Designing a minibinder against an AraC effector-binding domain

The starting design is an 89-residue minibinder with three helices, modelled against an AraC effector-binding domain-containing protein from Bacteroidota.

Starting design: MSDEEEEEIEEQLEEFDEFIDKRWDKIQSFDLDEEDEKLMAKLFDDDEDMSDDDKAQMVKLAKIDALWGLLKIMLIRALLRRRLEEMRR

Target: MNRNHRIEIIEAKKLIGFSIITSFQEDKTPMVWRQFMMRRNEIANRISDRLFSLQIYPENFTPNQTFTKYALAEVSDFDNIPNAFETFELEKGKYLVFNYTGKSENGQEIFSYIFQTFIPENQFEVDDRPHFEIFGDDYNPSSEFAEEEIWIPIK

Predicted structure:
């Protein structure tokens, strides 16, 4: 269980897409994904079909506050950004990456493995850089599986 | 480091604990209840430009994204707790 992991050291990534102010009380995540998906074909220099999900939390965040949710794709450069698209530059650095391919099981088991076992036993230090998820190349509603990567910044 | 900073973190942790306790069943099952799914779908009720397939895709993506958001809250809480313990050494 939960042994599909790797450490990635990446150069900075250039991301474009859309953001929305959201909360757990009134979740607007579907709206930011709608905005992205309706206009994704305007992106001329996309590196892959992968979808980046990223959250920016305010200082002293608690779950009753709003936060910014990004729906993004990776591009090779920011030279010709379509109108109203937002940019986000993901910092270079080291990440702990976990893969998850199930739809219906083990999210809590994944957390228990990551939090209660893997991070403590390997003495990793989580960095202040954003955590994010990557969803697979072709997210199709009729697919039985979705590939998901959880990216945790480490020092 | 001040006593005020420690007290602030303790107050934050209480809010995280309340949030997680309230949603523990969703976190354990890694699923949203029917009411949550209905609320997500309602965002598209008046959207005449979206097909039913597009609406289903957006809800499915948002559901998975929201579930990872819940796990992320547990991770953030754990990191905040670790910081408090380090301050008390």
């Amino acid at each position: 269980m939960n042994r599909n992991h790797r450490i990635e050291i990446i150069e900075a990534k250039k991301l474009i897409g859309f953001s929305i102010i959201t909360s757990f009380q009134e979740d607007k995540t579907p709206m930011v994904w709608r905005q992205f998906m309706m206009r994704r074909n305007e992106i001329a220099n996309r590196i892959s079909d992968r979808l980046f999900s990223l959250q920016i939390y305010p200082e002293n965040f608690t779950p009753n506050q709003t936060f910014t949710k990004y729906a993004l794709a990776e591009v090779s450069d920011f030279d010709n950004i379509p109108n109203a698209f937002e940019t986000f530059e993901l910092e270079k650095g080291k990440y702990l990456v976990f893969n998850y391919t199930g739809k219906s099981e083990n999210g809590q088991e994944i957390f228990s493995y990551i939090f209660q076992t893997f991070i403590p036993e390997n003495q990793f230090e989580v960095d202040d850089r954003p955590h994010f998820e990557i969803f697979g190349d072709d997210y199709n509603p009729s697919s039985e599986f979705a590939e998901e990567e959880i990216w945790i910044p480490i020092k | 480091m001040s006593d005020e900073e420690e007290e602030e973190i303790e107050e934050q942790l209480e809010e995280f604990d309340e949030f997680i306790d309230k949603r523990w069943d969703k976190i354990q099952s890694f699923d949203l209840d029917e009411e949550d799914e209905k609320l997500m779908a309602k965002l598209f009720d008046d959207d005449e430009d979206m097909s039913d397939d597009d609406k289903a895709q957006m809800v499915k993506l948002a559901k998975i994204d929201a579930l990872w958001g819940l796990l992320k809250i547990m991770l953030i809480r754990a990191l905040l707790r670790r910081r408090l313990e380090e301050m008390r050494r």

Helix 3 of the binder lies across the target's strands, presenting the hydrophobic Leu61, Ile64 and Trp68 alongside the charged Asp65 and Lys72. Helix 1 rests against the target's loops around Phe24 and Asn60 to Pro63, while helix 2 meets the target's Pro30 and Arg34. All structures and binding effects here are computed rather than measured, and they may be mistaken.

Each candidate makes swaps in the binder and is compared with the working design, the best one so far.

1. Does Phe30→Tyr + Ile73→Leu represent an improvement in predicted binding? Phe30, in the loop after helix 1, touches target Tyr100 and Gly107; Ile73, in helix 3, touches target Phe24, Phe61 and Pro63. Result: No, a predicted regression. Leu73 keeps the same partners, but Tyr30 only grazes target Lys103, and helix 1 loses hydrogen bonds to target Asn60 and Thr62. The added hydroxyl may suit the ring's former resting place poorly.

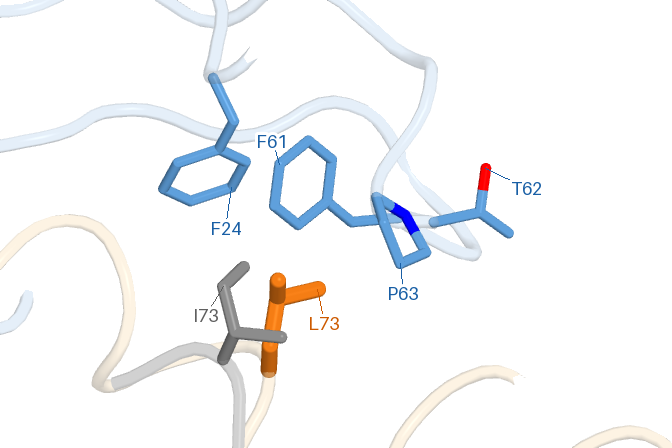
Ile73→Leu beside target Phe24, Phe61 and Pro63, with the old side chain gray, the new one orange and target residues blue. Only one of the repeated predictions is pictured each time, with dashes for its possible hydrogen bonds; the text goes by what most predictions agree on, which may be fewer bonds.

2. Is Phe30→Tyr + Asp65→Tyr predicted to be the better binder? Phe30 rests on target Tyr100 and Gly107. Asp65, in helix 3, hydrogen-bonds to target Trp33 and Ser53 and forms a salt bridge with target Lys69. Result: No, predicted far worse. The binder shifts, and Tyr30 has no lasting contact. Tyr65 lies against target Trp33, Ser53 and Phe135, with a backbone hydrogen bond to target Lys69. A bulky neutral ring probably cannot replace the carboxylate's polar network.

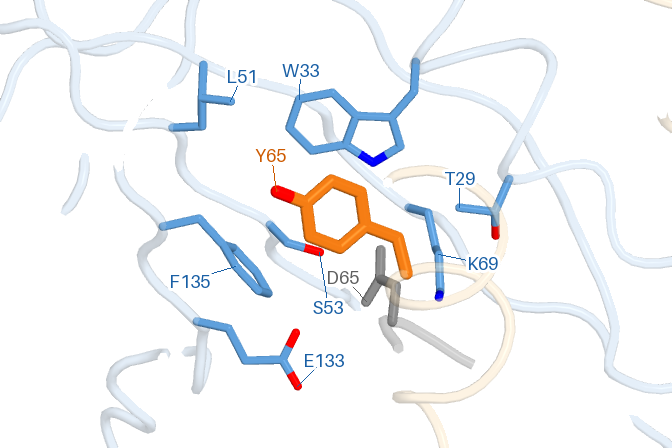
Asp65→Tyr among target Trp33, Ser53, Lys69 and Phe135.

3. Does Glu15→Tyr + Ile27→Leu improve or worsen predicted binding? Both sit in helix 1, where Glu15 hydrogen-bonds to target Thr62 and Ile27 brushes target Gln108. Result: It worsens predicted binding greatly. Tyr15 leans on target Pro63, Leu27 finds no stable partner, and the binder shifts. Its Gln12 and Phe16 also lose contacts, suggesting a loosened hold on that target loop.

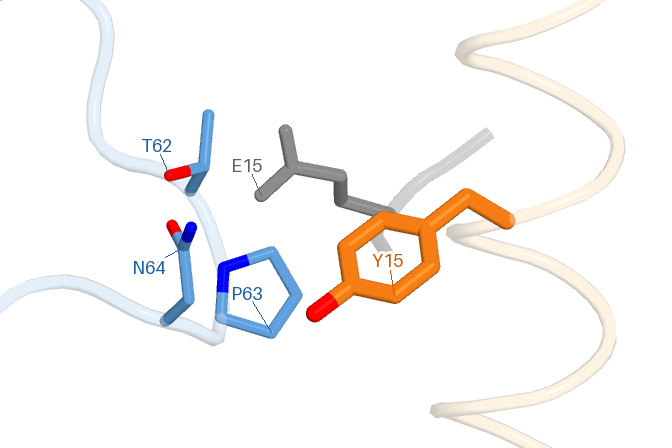
Glu15→Tyr near target Thr62, Pro63 and Asn64.

4. Does Gly69→Val + Met74→Val represent an improvement in predicted binding? In helix 3, Gly69 scarcely reaches target Phe24, and Met74 lies against target Phe111. Result: Yes, a predicted improvement, and this becomes the working design. Val69 nestles against target Gln55, Phe67 and Lys69, while Val74 makes no lasting contact. Filling the space left by glycine is the likelier cause, although the swaps are not tested separately.

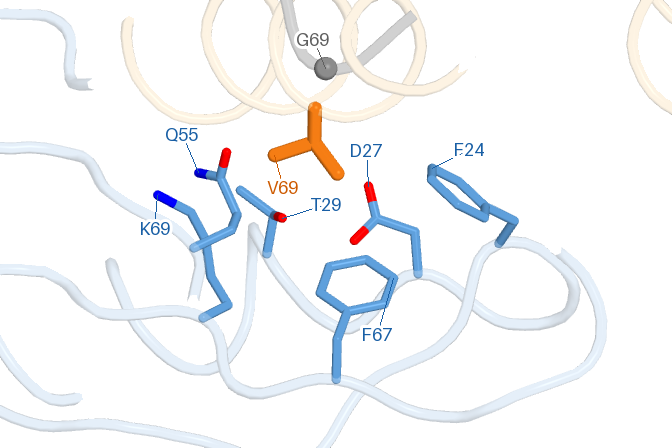
Gly69→Val among target Phe24, Gln55, Phe67 and Lys69.

5. Is Phe16→Leu + Asp65→Asn predicted to be the better binder? Phe16, in helix 1, covers target Phe61, Thr62 and Pro63, while Asp65 bonds with target Trp33, Ser53 and Lys69. Result: No, predicted far worse. The binder cannot be placed reliably, so its new contacts are unknown. Asparagine has aspartate's size without its charge, so losing the salt bridge is a plausible cause, though the smaller Leu16 may contribute.

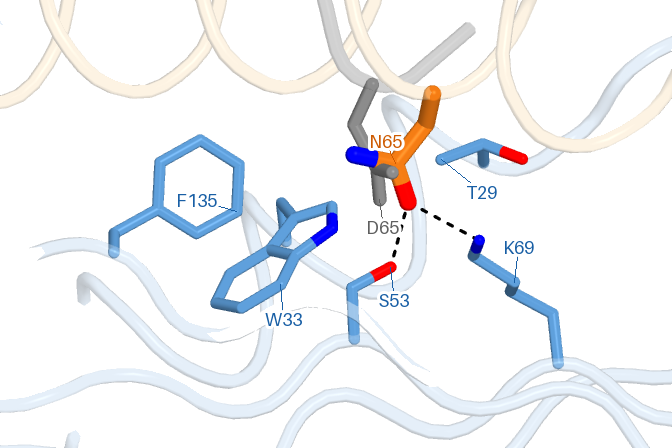
Asp65→Asn with target Trp33, Ser53 and Lys69.

6. Does Ile64→Leu + Val69→Ser improve or worsen predicted binding? In helix 3, Ile64 touches target Phe135 and Tyr139, and Val69 touches target Gln55, Phe67 and Lys69. Result: It worsens predicted binding. Leu64 meets target Phe135 and Glu148. Ser69 touches target Phe24 and hydrogen-bonds to target Lys69, which may not make up for valine's lost packing.

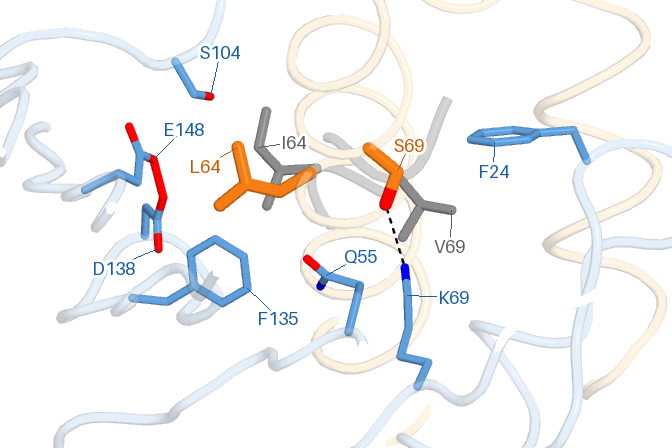
Ile64→Leu + Val69→Ser with target Phe24, Gln55, Lys69, Phe135 and Glu148.

7. Does Ile73→Leu + Ala78→His represent an improvement in predicted binding? Ile73 touches target Phe24 and Pro63; Ala78, farther along helix 3, has no regular partner. Result: Yes, a predicted improvement, and both swaps join the working design. Leu73 keeps only target Phe24, while His78 reaches target Phe115. Binder Phe19 also gains target Gln25 and Asn64. The histidine ring plausibly extends the interface to an aromatic surface beyond alanine's reach, but its share is not isolated.

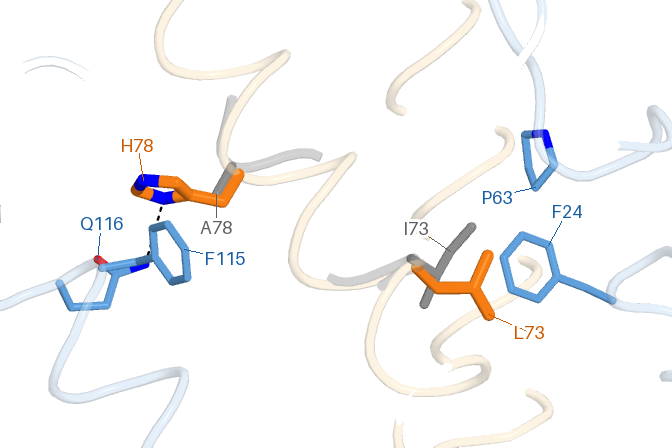
Ile73→Leu + Ala78→His with target Phe24, Pro63 and Phe115.

8. Is Phe16→Tyr + Ile64→Leu predicted to be the better binder? Phe16 sits against target Phe61 and Pro63, and Ile64 against target Phe135. Result: No, predicted worse. Leu64 adds target Glu148. Tyr16 adds target Thr62 and a hydrogen bond to the backbone of target Phe61, but binder Gln12 loses its own bond to that backbone. The hydroxyl may merely displace an existing interaction.

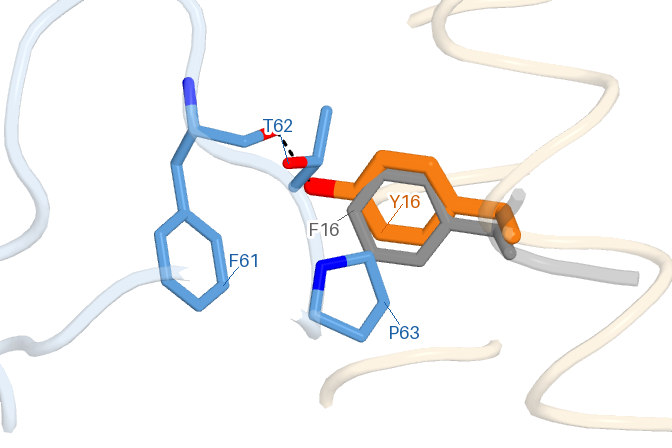
Phe16→Tyr beside target Phe61, Thr62 and Pro63.

9. Does Lys22→Arg + Ala62→Val improve or worsen predicted binding? Lys22, in helix 1, has no lasting target contact, and Ala62, in helix 3, rests on target Pro30. Result: It worsens predicted binding. Arg22 grazes target Asn64, and Val62 touches target Pro30 and Trp33. Helix 1 loses a hydrogen bond to target Asn60 and some nearby packing, but gains other contacts, so the cause is unclear.

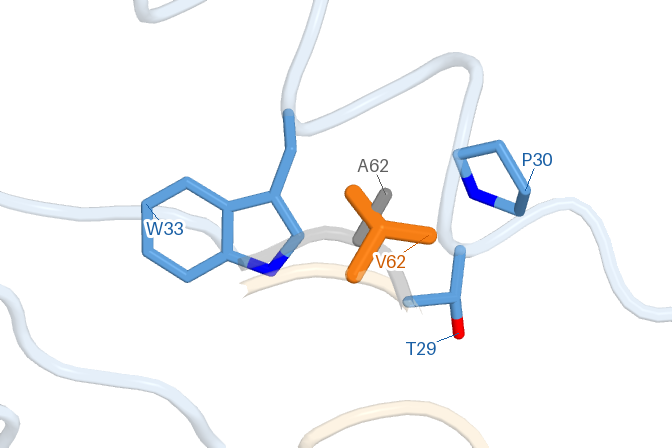
Ala62→Val next to target Thr29, Pro30 and Trp33.

10. Does Ala62→Val + Ile64→Leu represent an improvement in predicted binding? Ala62 touches target Pro30, and Ile64 touches target Phe135. Result: No; predicted binding is about the same, and the working design stays. Val62 adds target Trp33 and Leu64 adds target Glu148, while binder Leu43, Leu61 and Asp65 each lose some packing. Gains and losses may cancel. This hints that the other swaps in candidates 6, 8 and 9 contribute to those setbacks.

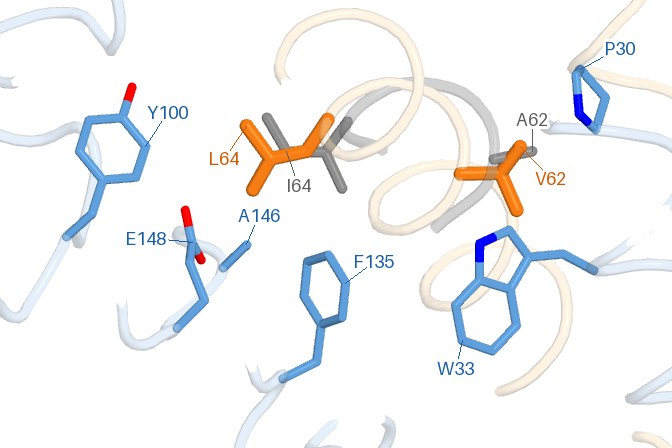
Ala62→Val + Ile64→Leu with target Pro30, Trp33, Phe135 and Glu148.

11. Is Met40→Phe + Lys72→His predicted to be the better binder? Met40, in helix 2, lies on target Pro30. Lys72, in helix 3, hydrogen-bonds to target Gln55 and forms a salt bridge with target Glu133. Result: No, predicted comparable, and neither swap is kept. Phe40 still covers target Pro30. His72 hydrogen-bonds to target Gln55 and Tyr57 and lies against the latter, perhaps compensating for the lost salt bridge.

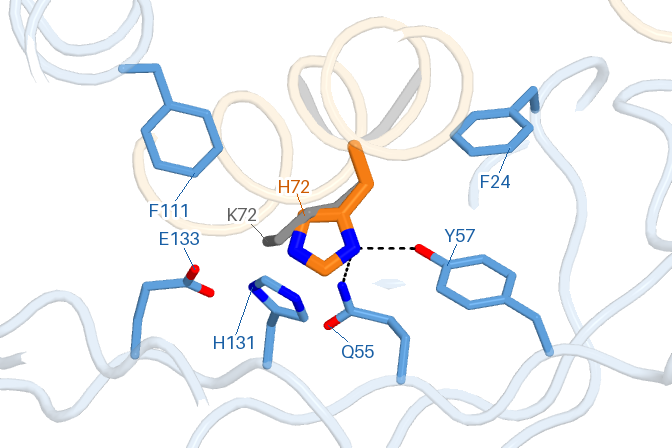
Lys72→His among target Gln55, Tyr57 and Glu133.

12. Does Phe19→Trp + Ala62→Leu improve or worsen predicted binding? Phe19, in helix 1, fits against target Phe24, Gln25, Pro63 and Asn64, and Ala62 against target Pro30. Result: It worsens predicted binding greatly. Trp19 keeps these neighbours, now hydrogen-bonding to target Asn64, and Leu62 adds target Thr29. However, binder Gln12 loses its bonds to the backbone of target Asn60 and Phe61. Extra bulk at either site may push helix 1 out of position.

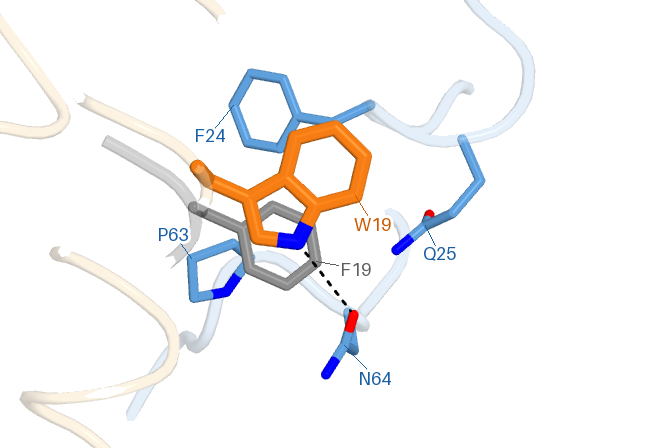
Phe19→Trp among target Phe24, Gln25, Pro63 and Asn64.

13. Does Gln28→Arg + Phe30→Ile represent an improvement in predicted binding? Gln28, late in helix 1, makes a backbone hydrogen bond to target Asn106, and Phe30 touches target Asn106 and Gly107. Result: No, a predicted regression. Arg28 only skims target Gln108, and Ile30 retains just target Gly107. Both positions let go of target Asn106, which may explain the decline.

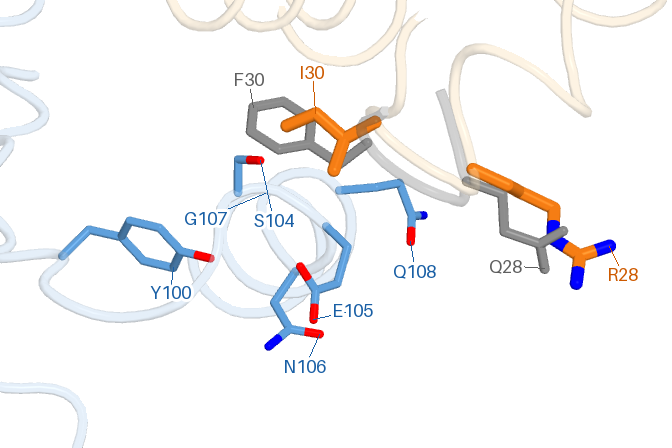
Gln28→Arg + Phe30→Ile near target Asn106, Gly107 and Gln108.

14. Is Ser29→Asp + Val69→Gly predicted to be the better binder? Ser29, ending helix 1, makes a backbone hydrogen bond to target Asn106; Val69 sits against target Gln55, Phe67 and Lys69. Result: No, predicted far worse. Asp29 has no stable partner, Gly69 hardly reaches target Phe24, and binder Gln12 loses its hydrogen bonds. Together with candidates 4 and 6, this suggests that valine's packing matters, though Asp29 may add to the loss.

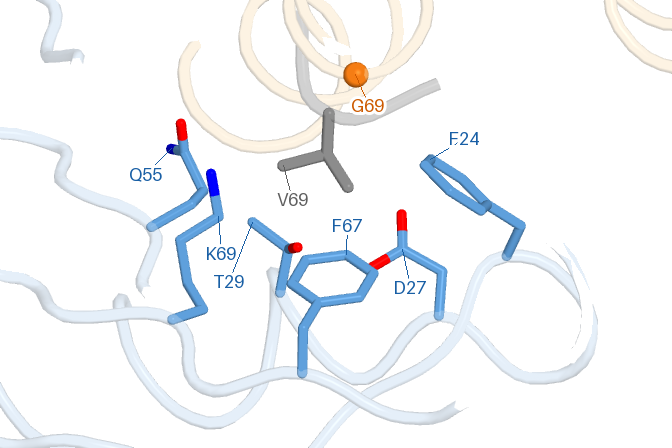
Val69→Gly with target Phe24, Gln55, Phe67 and Lys69.

15. Does Lys60→Ser + Asp65→Pro improve or worsen predicted binding? In helix 3, Lys60 just brushes target Pro141, while Asp65 bonds with target Trp33, Ser53 and Lys69. Result: It worsens predicted binding greatly. No dependable arrangement of the complex emerges. Proline removes the carboxylate and tends to disrupt helices, making it the likelier cause.

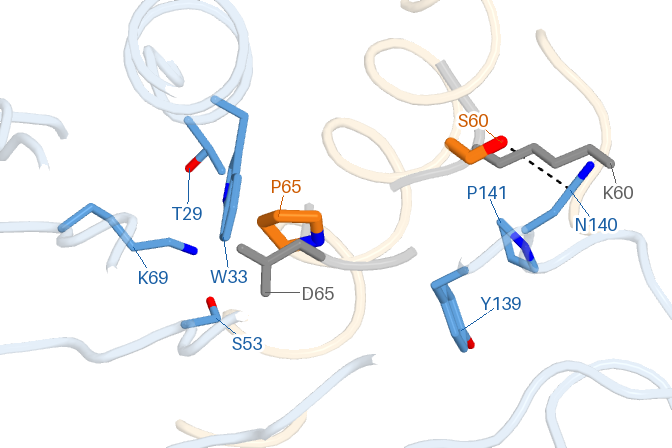
Lys60→Ser + Asp65→Pro with target Trp33, Ser53, Lys69 and Pro141.

16. Does Leu61→Tyr + Leu71→Phe represent an improvement in predicted binding? In helix 3, Leu61 tucks against target Trp33, Leu51 and Phe135, and Leu71 against target Gly107, Gln108 and Phe111. Result: No, a large predicted regression. The binder's position is too uncertain to assign contacts. One or both rings may be too large and rigid for spaces that accommodate leucine.

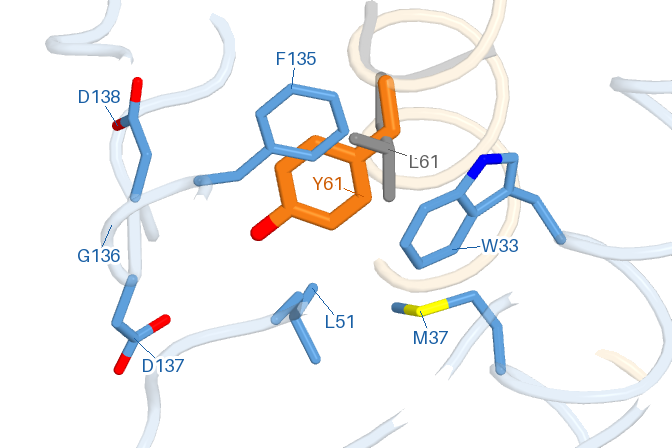
Leu61→Tyr with target Trp33, Met37, Leu51 and Phe135.

17. Is Leu43→Ser + Leu61→Met predicted to be the better binder? Leu43, in helix 2, touches target Pro30, Met31 and Arg34; Leu61 touches target Trp33, Leu51 and Phe135. Result: No, predicted comparable, so the working design is unchanged. Ser43 trades its packing for a backbone hydrogen bond to target Arg34. Met61 keeps leucine's partners and adds target Tyr139, suggesting that a flexible nonpolar chain fits here.

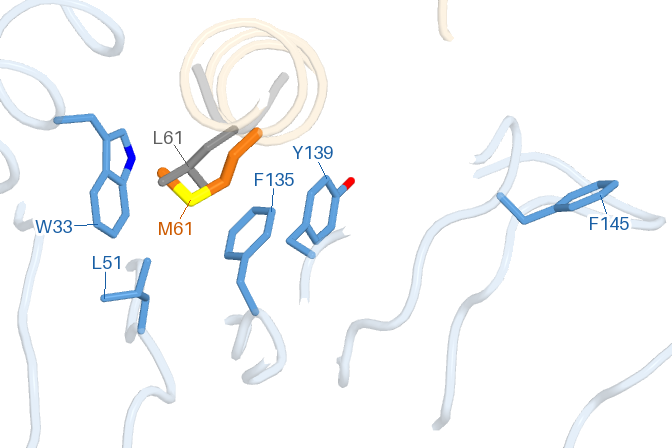
Leu61→Met among target Trp33, Leu51, Phe135 and Tyr139.

18. Does Glu15→Leu + Asp65→Tyr improve or worsen predicted binding? Glu15 lies on target Thr62 and Pro63, and Asp65 makes its polar links to target Trp33, Ser53 and Lys69. Result: It worsens predicted binding greatly. The binder has no trustworthy placement. As in candidate 2, replacing the small charged group with a ring probably breaks the central network, though Leu15 may also play a part.

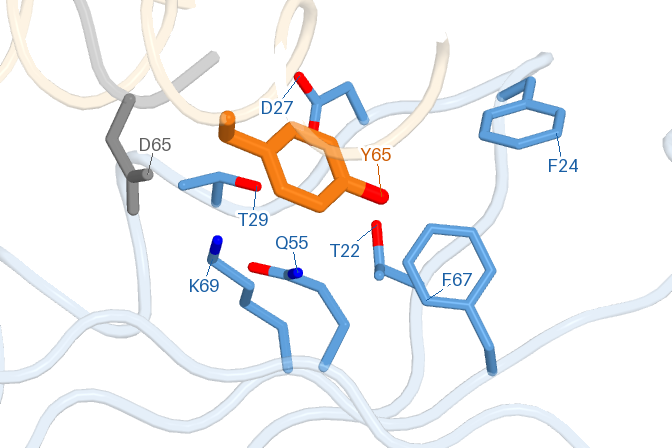
Asp65→Tyr with target Phe24, Thr29, Gln55, Phe67 and Lys69.

The best design overall is candidate 7, which carries Gly69→Val + Ile73→Leu + Met74→Val + Ala78→His. It is predicted to bind far better than the starting design, and its interface is modelled with confidence.

Final design: MSDEEEEEIEEQLEEFDEFIDKRWDKIQSFDLDEEDEKLMAKLFDDDEDMSDDDKAQMVKLAKIDALWVLLKLVLIRHLLRRRLEEMRR

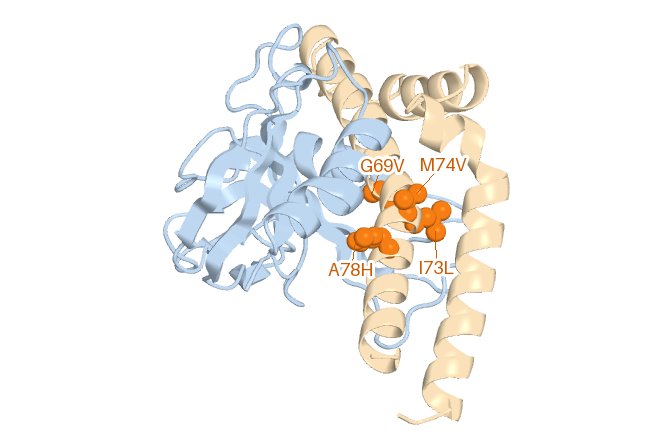
The whole final complex, with the target pale blue, the binder pale orange and the side chains that differ from the start as orange spheres.

What does this target want from a binder? Since swaps always come in pairs, lessons about single positions are inferences. The predictions most clearly favor aspartate at binder position 65, linking target Trp33, Ser53 and Lys69 despite the like charge of nearby target Glu133. Every candidate that replaces it fares far worse. They also favor a compact nonpolar side chain at binder position 69, with valine ahead of glycine or serine.

Elsewhere on helix 3, the predictions favor leucine or methionine at 61, a small residue at 62, and a hydrogen-bond donor such as lysine or histidine at 72. His78, introduced with Leu73, extends the interface to target Phe115. Binder Trp68 spans a broad patch including target Tyr100, Phe111 and Phe135, but it is never varied. Outside this helix, the favored design keeps phenylalanine at 16, 19 and 30, the bonds from Gln12 to the backbone of target Asn60 and Phe61, and backbone bonds to target Asn106. Positions 40 and 43 in helix 2 appear more tolerant.

The predictions argue against removing the charge at binder position 65, leaving the space at 69 empty, or putting proline in helix 3. They also discourage extra bulk at sites that are already filled, as at 19 with 62 or at 61 with 71, since a larger side chain can cost more than its new contacts provide.